Recognition of a Gordonia ABM domain protein by a helical minibinder

A surface made largely of small side chains gives a partner little to grip. At this site on an ABM domain-containing protein from Gordonia, helices display alanine, glycine, valine and leucine, with charged residues alongside. A binder must cover the nonpolar patch closely enough to exclude water while accommodating the neighboring charges and exposed backbone.

Target sequence: MNENEIVMIATFPNIPEENVAAFTAAVAESLDAVRTEKGNLQYDWFMDDDRSRCVVLERYRDAAAVVEHVGNVAEVLPRLAQLGGGVEIDVLGTLPADLHAALESRVRAIHGLVAGK

Starting minibinder, 91 residues: SIEEKLPPEQKEVLFQARLAIFSHMFKATDARNAGDEEELAKVQAAFKERFSKLLREMNDDALRVIKEWTLKHFGGPIGDYILKVYNSVVA

Predicted complex (target, then binder):
């Protein structure tokens, strides 16, 4: 069960002041788009105090849940990236090779589980 | 749903088709943002070859699923090209 879970940490590294309102509206759009995703176990958006940088903590039941999510946000994610200085994704856990290949241009790093409680 | 009742091999083909679409989406978006028409043509050709092979492995129910899924999630030039390839194989 947990062995199939995939954690993604998405970073939007630079949100210019003039983009903050549009970025925030797109965040709301993204939350709306994922509302029905049963395999999306965590989807939390975090900003620094200046609202110039955003980090998203995402947890998925399995690779199929990631595929469903990518479909649901296919149109809003490029807009978020454009508004937020690009997007870089770090993966915790095991990303199946075929899913990794499909997402390779967006995945910066993968860290496998070595110990846990 | 129709997808849940598909044979396991059809579910796998659908999974691979969605992955092909995602790979295409990211690569085509990057090529368009760069204004690189030569790269866009290469990306489209690679997608056409891969997606066509996957479509030919699908039964009628899977073909309906991937078409409806594409229409639901992809508008604009990305969706237009996916459907162009679909129609070249399924029509």
């Amino acid at each position: 069960m947990n062995e199939n879970e995939i954690v993604m940490i998405a970073t939007f590294p630079n949100i210019p002041e003039e983009n903050v309102a549009a970025f925030t509206a797109a965040v709301a759009e993204s939350l709306d788009a994922v509302r029905t995703e049963k395999g999306n176990l965590q989807y939390d958006w975090f900003m620094d105090d200046d609202r110039s940088r955003c980090v998203v903590l995402e947890r998925y039941r399995d690779a199929a849940a990631v595929v469903e999510h990518v479909g649901n946000v296919a149109e809003v994610l490029p807009r978020l990236a454009q508004l937020g200085g690009g997007v870089e994704i770090d993966v915790l856990g095991t990303l199946p090779a075929d899913l990794h290949a499909a997402l390779e241009s967006r995945v910066r790093a993968i860290h496998g589980l070595v110990a846990g409680k | 749903s129709i997808e849940e009742k598909l044979p396991p091999e059809q579910k796998e083909v659908l999974f691979q088709a969605r992955l092909a679409i995602f790979s295409h989406m990211f690569k085509a978006t990057d090529a368009r943002n760069a204004g690189d028409e030569e790269e866009l043509a290469k990306v489209q050709a690679a997608f056409k070859e891969r997606f066509s092979k996957l479509l030919r492995e699908m039964n009628d129910d899977a073909l309906r699923v991937i078409k409806e899924w594409t229409l639901k999630h992809f508008g604009g030039p990305i969706g237009d090209y996916i459907l162009k390839v679909y129609n070249s194989v399924v029509a």

All structures and effects on binding described here are computed rather than measured, and they may be mistaken.

The starting binder relies mainly on helix 1. Its F15, R18, F22 and M25 lie along the target stretch from A63 to A74, while its Q16, L19, F26 and D30 face the stretch from D98 to R106. Binder H73 in helix 3, with F74 and G75 in the following loop, meets target G71, N72, A74 and E75. Each mutant is made from, and compared with, the best design so far, called the incumbent. Mutations always refer to the binder.

1. Q16Y/F74M replaces a glutamine that hydrogen-bonds to target D98 and a loop phenylalanine that rests on target A74. The pair is predicted to weaken binding greatly. No reliable binding arrangement emerges, so the new side chains cannot be assigned contacts. Loss of the amide, loss of the ring or both could be responsible.

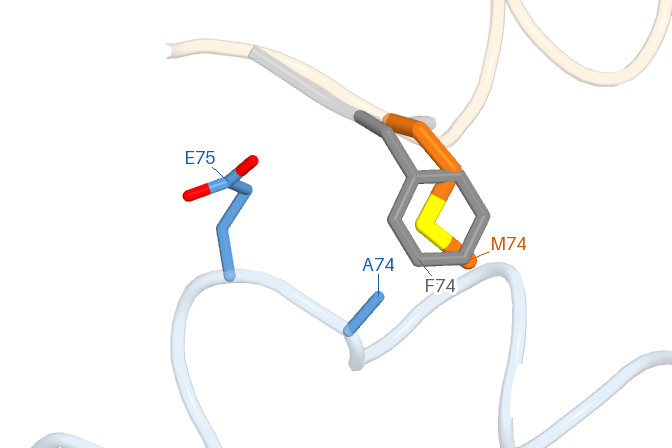
F74M beside target A74 and E75, with the old side chain in gray, the new one in orange and target residues in blue. These views use one predicted model apiece and draw its polar contacts as dashes; the discussion ignores those that don't recur across predictions.

2. In F22R/S23F, arginine replaces the ring covering target V67, V70 and G71, and phenylalanine replaces a serine that grazes target A102. Predicted binding is much weaker, and the binder has no well-defined placement. Burying a charge on a nonpolar patch is a plausible cost, as is crowding near target A102, but the effects cannot be separated.

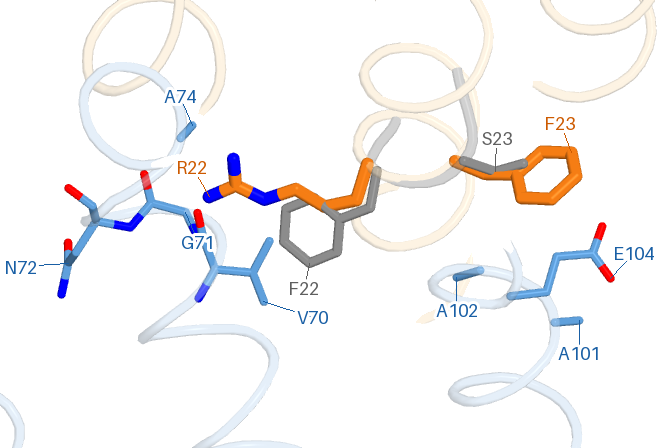
F22R/S23F overlaid on the earlier design's pose, near target V70, G71, A74 and A102.

3. R18H/W69N alters an arginine lying against target V67 and a helix 3 tryptophan that only brushes target G71. These mutations are predicted to weaken binding severely, leaving no dependable model of the complex. Histidine may lack the reach of arginine, and the tryptophan may support the binder's own fold.

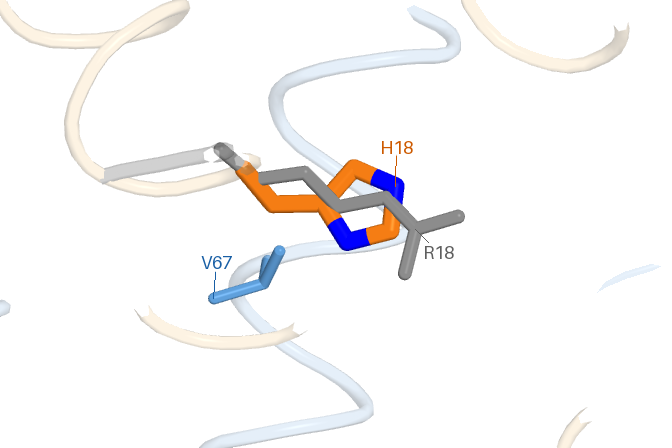
R18H next to target V67.

4. F26L exchanges the ring that contacts target L103 and R106 for a smaller, branched hydrocarbon. This mutation alone is predicted to weaken binding greatly, and the mutant cannot be placed with confidence. Nonpolar character is apparently insufficient here. A flat ring may be needed to reach the target's leucine while lying along its arginine.

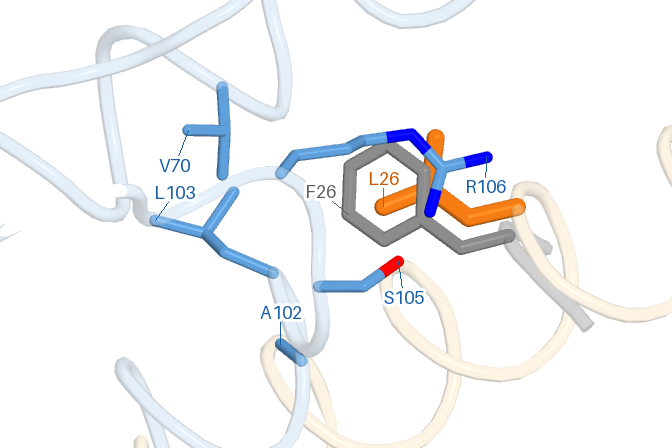
F26L among target V70, A102, L103 and R106.

5. F15L/F26L puts leucine in place of both the ring on target A63 and V67 and the ring on target L103 and R106. Again the prediction is far weaker binding without a settled geometry. Since F26L does this by itself, the mutant says little about position 15.

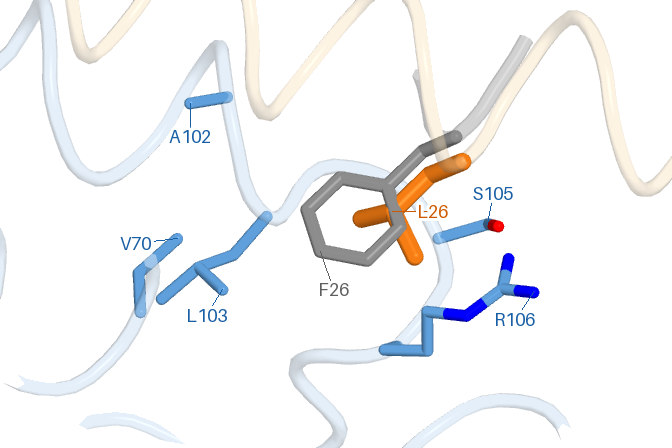
The F26L mutation of the double mutant, with target V70, L103 and R106.

6. F15M/F74Y substitutes a flexible thioether for the ring on target A63 and V67, and adds a hydroxyl to the ring on target A74. The combination is predicted to weaken binding sharply. No trustworthy contacts are available to explain why. Either position may prefer a plain phenyl ring, though neither is tested alone.

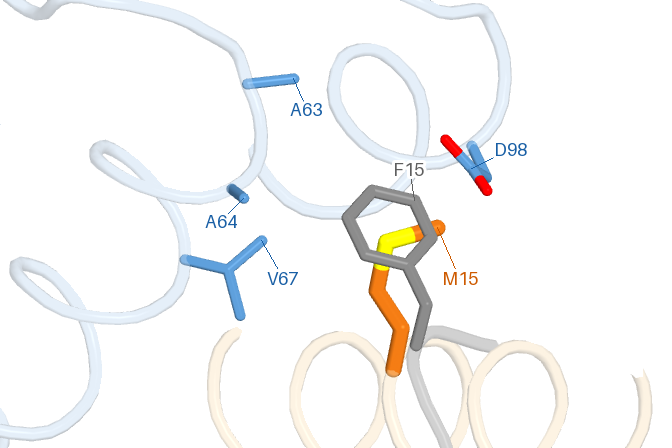
F15M near target A63, A64, V67 and D98.

7. P7S/Q16R changes a loop proline with no lasting target contact and the glutamine bonded to target D98. Binding is predicted to weaken. Although arginine might be expected to pair with that aspartate, the binder adopts a different pose, in which R16 lies against target P78 and hydrogen-bonds to target Q82. Binder S7 remains unengaged. A complementary charge evidently does not guarantee a salt bridge.

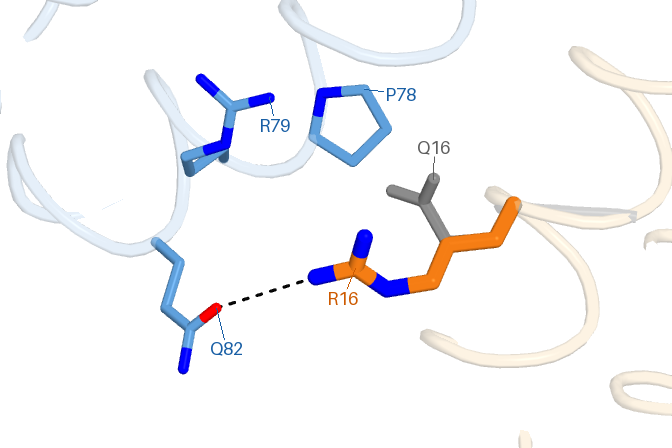
Q16R with target P78, R79 and Q82, the earlier binder overlaid on the mutant's pose.

8. D30E lengthens by one methylene the side chain that forms a salt bridge with target R106. Despite conserving the charge, it is predicted to weaken binding greatly, and no convincing pose is found. The likely inference is that the position of the carboxylate matters, and that the longer, more flexible glutamate holds it there less well.

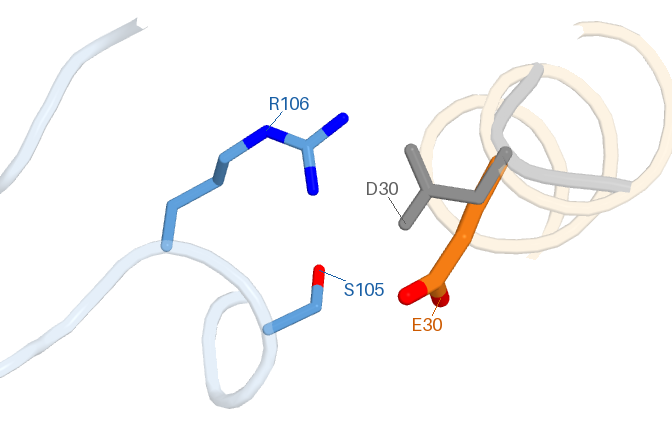
D30E overlaid on the earlier design's pose, beside target S105 and R106.

9. F26W/D30Y enlarges the ring on target L103 and R106 and replaces the aspartate paired with that same arginine. The mutant is predicted to bind more weakly. The binder shifts, bringing W26 against target V67 and E68 and leaving Y30 without a stable partner. Added bulk and lost charge may each disfavor the original placement.

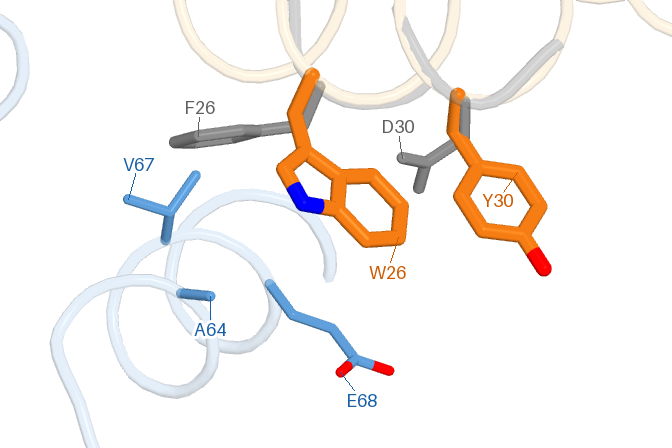
F26W/D30Y with target A64, V67 and E68, the earlier binder overlaid on the mutant's pose.

10. D30S trades the carboxylate facing target R106 for a short, neutral hydroxyl group. A large weakening of binding is predicted. The binder sits differently, and S30 makes no persistent contact. Together with D30E, this suggests that both the charge and the length of aspartate help to hold helix 1 in register.

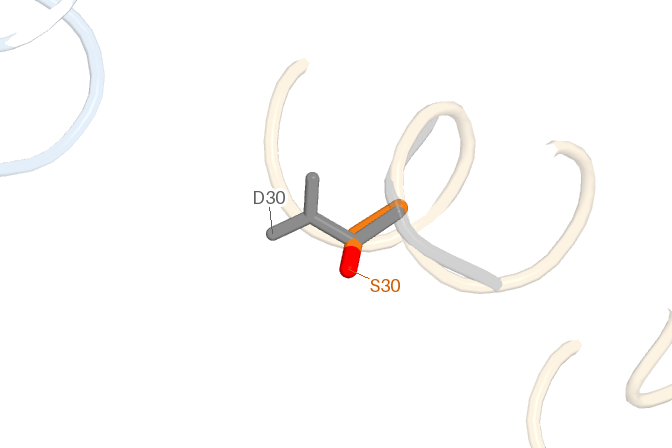
D30S, with the earlier binder overlaid on the mutant's pose and no target residue near enough to draw.

11. F22M/F26K replaces the ring over target V67, V70 and G71 along with the ring against target L103 and R106. It is predicted to weaken binding considerably, so the starting design remains the incumbent. In an altered pose, M22 touches only target V67, and K26 lies against target E68 and N72. Lysine would plausibly be unwelcome between the target's leucine and arginine, although F22M may contribute too.

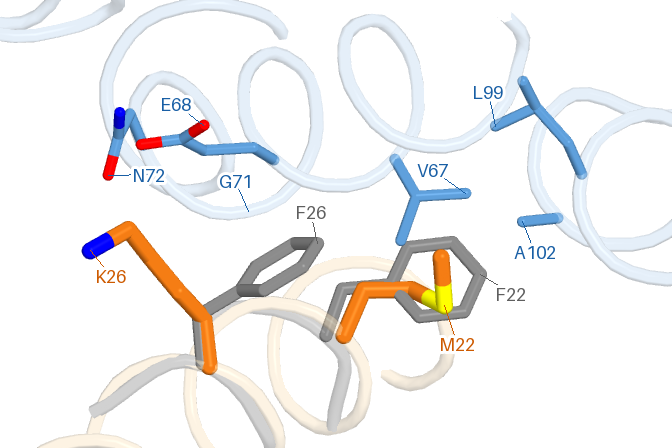
F22M/F26K with target V67, E68, G71 and N72, the earlier binder overlaid on the mutant's pose.

12. H24Y changes a helix 1 histidine that has no consistent contact with the target. The mutation is predicted to strengthen binding greatly, and this mutant becomes the incumbent. Y24 has no consistent target contact either, so its contacts do not explain the gain. One possibility is that tyrosine improves packing within the binder and steadies the binding helix.

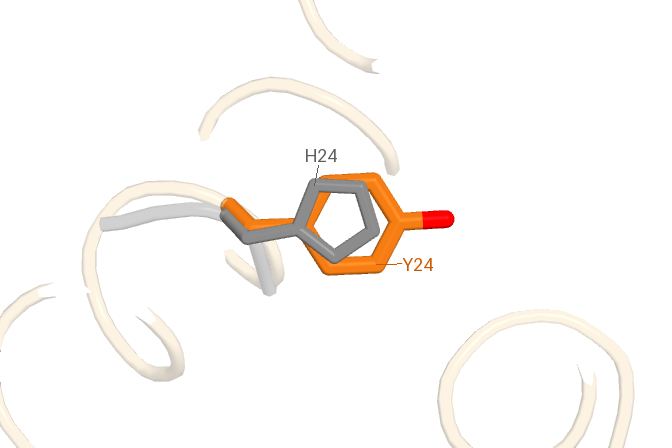
H24Y, with no target residue close enough to be drawn.

13. With Y24 carried forward, F22Y adds a hydroxyl to the ring on target V67, V70 and G71. This is predicted to weaken binding. Y22 keeps the packing and hydrogen-bonds to the backbone of target V67 and G71, but binder M25 loses its contact with target A74. The new bonds may not repay that loss and the cost of stripping water from the hydroxyl, at least in this sequence background.

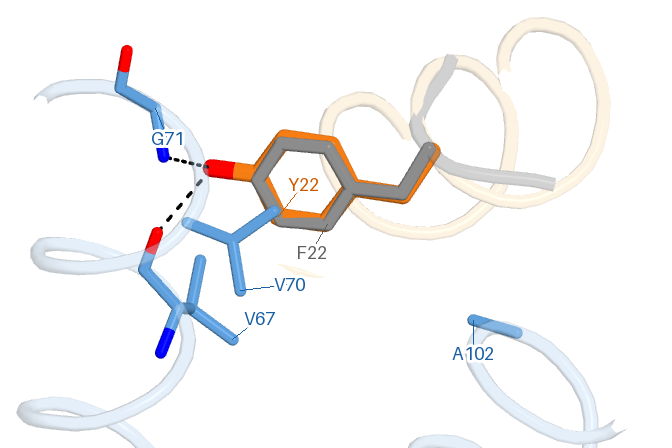
F22Y against target V67, V70, G71 and A102.

14. S52E introduces a negative charge in helix 2, at a serine that does not engage the target. Predicted binding is essentially unchanged, and the mutation is not kept. E52 also finds no target partner, as would suit a position away from the interface.

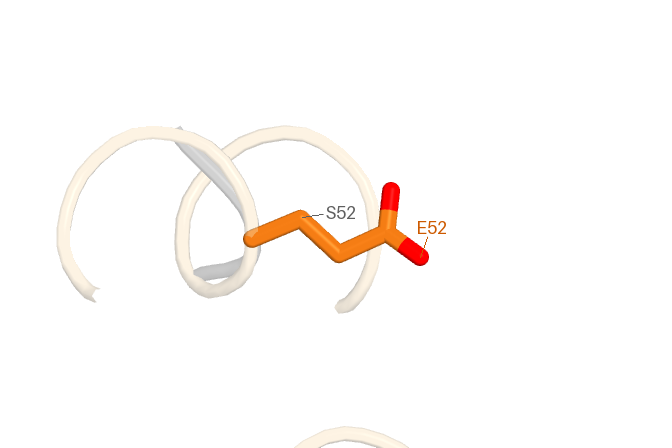
S52E, with no target residue within drawing range.

15. F22V puts a small, branched side chain in place of the ring spanning target V67, V70 and G71. The predicted effect is neutral, and the incumbent stays. V22 reaches only target V70, but its neighbors adjust: binder F15 exchanges target V67 for A64, binder L19 picks up target V67, and binder S23 settles against target A102. The incumbent's salt bridge from K27 to target E104 disappears, as does its backbone hydrogen bond from G75 to target E75. Gains and losses seem to balance, so position 22 need not be aromatic in this background.

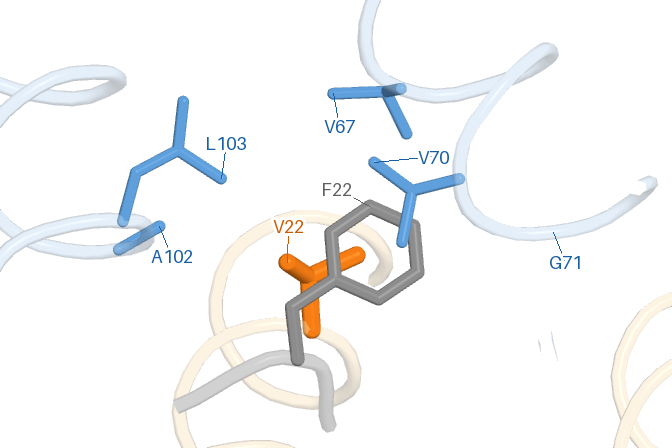
F22V among target V67, V70, G71, A102 and L103.

16. F15Y/F22Y adds hydroxyls to the ring on target A63 and V67 and to the ring on target V67, V70 and G71. Together they are predicted to strengthen binding, and both join Y24 in a new incumbent. Y15 retains target V67 but not A63. Y22 again bonds to the backbone of target V67 and G71, now without loss of the binder's M25 contact. Because F22Y alone is unfavorable in the same background, F15Y makes the difference, perhaps by letting the helix accommodate Y22. Whether it would help alone is unknown.

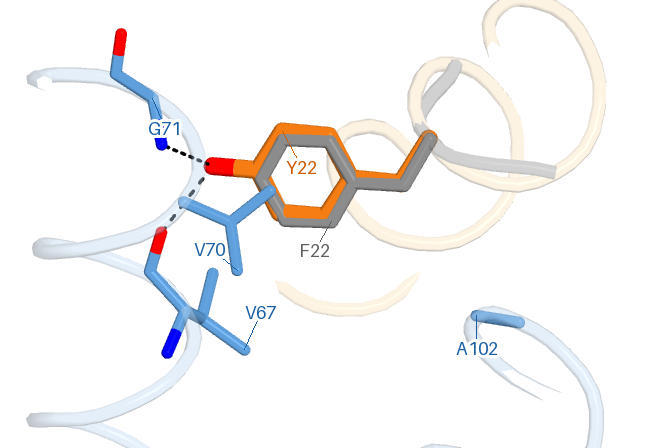
The F22Y mutation of the double mutant, with target V67, V70, G71 and A102.

17. R18K/T29I changes the arginine resting on target V67 and a threonine at the fringe of target R106. The pair is predicted to strengthen binding and is carried forward. K18 preserves the contact with target V67, I29 lies against target P78, and binder F26 now also reaches target V70. More extensive nonpolar packing is a reasonable explanation, but the gain cannot be assigned to either mutation.

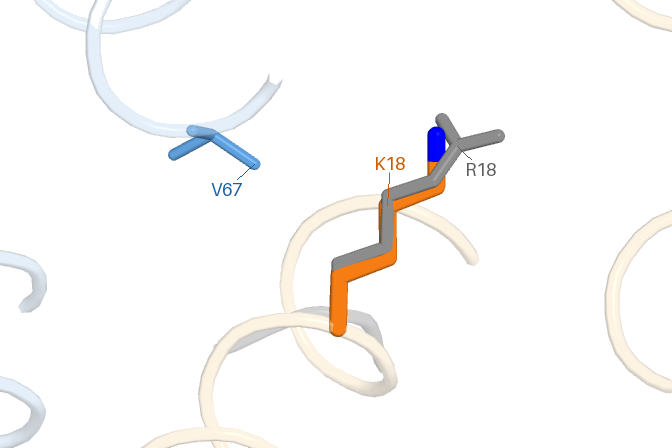
R18K beside target V67.

18. F26E places a carboxylate where the ring contacts target V70, L103 and R106. It is predicted to weaken binding drastically, and no reliable complex remains. Any attraction to the target's arginine apparently fails to compensate for losing the ring and setting a charge beside valine and leucine.

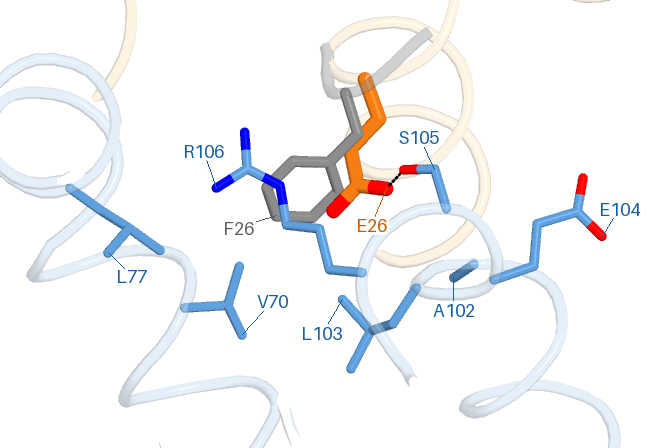
F26E surrounded by target V70, L77, L103, E104 and R106.

19. Y22F/I29D removes the hydroxyl bonded to the backbone of target V67 and G71, and replaces the isoleucine on target P78 with aspartate. Binding is predicted to stay about the same, and the incumbent is retained. F22 still covers target V67, V70 and G71, while D29 only skims target P78 and R106. The lost hydrogen bonds and proline contact may be worth little, or the two mutations may offset each other.

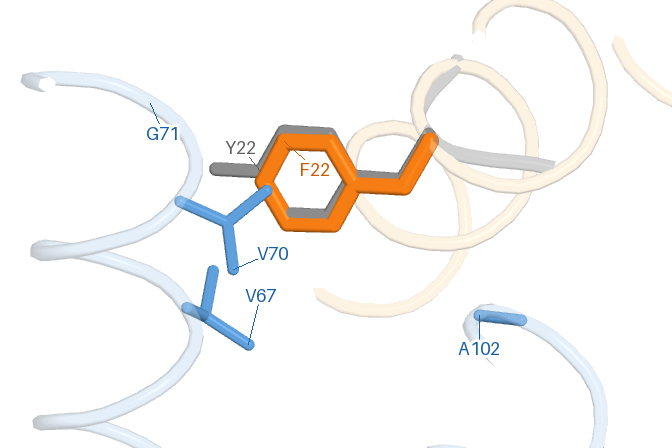
Y22F near target V67, V70, G71 and A102.

The best design overall is mutant 17, which carries F15Y/R18K/F22Y/H24Y/T29I and is predicted to bind much more strongly than the starting design, with a confidently modelled interface.

Final sequence: SIEEKLPPEQKEVLYQAKLAIYSYMFKAIDARNAGDEEELAKVQAAFKERFSKLLREMNDDALRVIKEWTLKHFGGPIGDYILKVYNSVVA

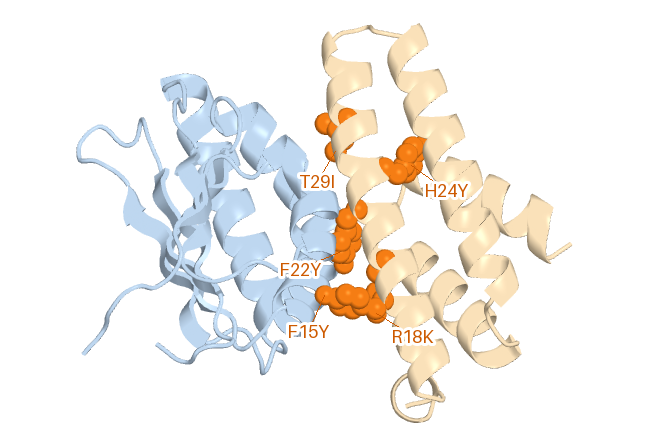
The final complex, with the target in pale blue, the binder in pale orange and the side chains that differ from the start as orange spheres.

The predictions favor a binder helix that lays a ridge of nonpolar side chains across the target's small residues, with polar partners alongside. The clearest preferences are phenylalanine at binder position 26, against target V70, L103 and R106, and aspartate at position 30, paired with target R106. Even the conservative F26L and D30E are strongly disfavored, although both are tested only in the starting design, which tolerates none of the changes tried at its interface.

Over target V67, V70 and G71, binder position 22 accepts phenylalanine or valine, and tyrosine is favored when position 15 is also tyrosine. The best design completes this surface with K18 on target V67, L19 on target L99 and A102, M25 and F74 on target A74, and I29 on target P78. It also has Q16 bonded to target D98, K27 paired with target E104 and H73 bonded to the backbone of target G71, though the individual worth of these contacts is untested. Tyrosine at position 24 is strongly favored despite having no steady target contact.

The predictions argue against shrinking or charging position 26 and against lengthening or neutralizing D30. Less certainly, since the evidence comes from double mutants, they discourage a charge at position 22 and replacement of Q16 or F74. They also give no support to adding a hydrogen bond at the expense of neighboring packing.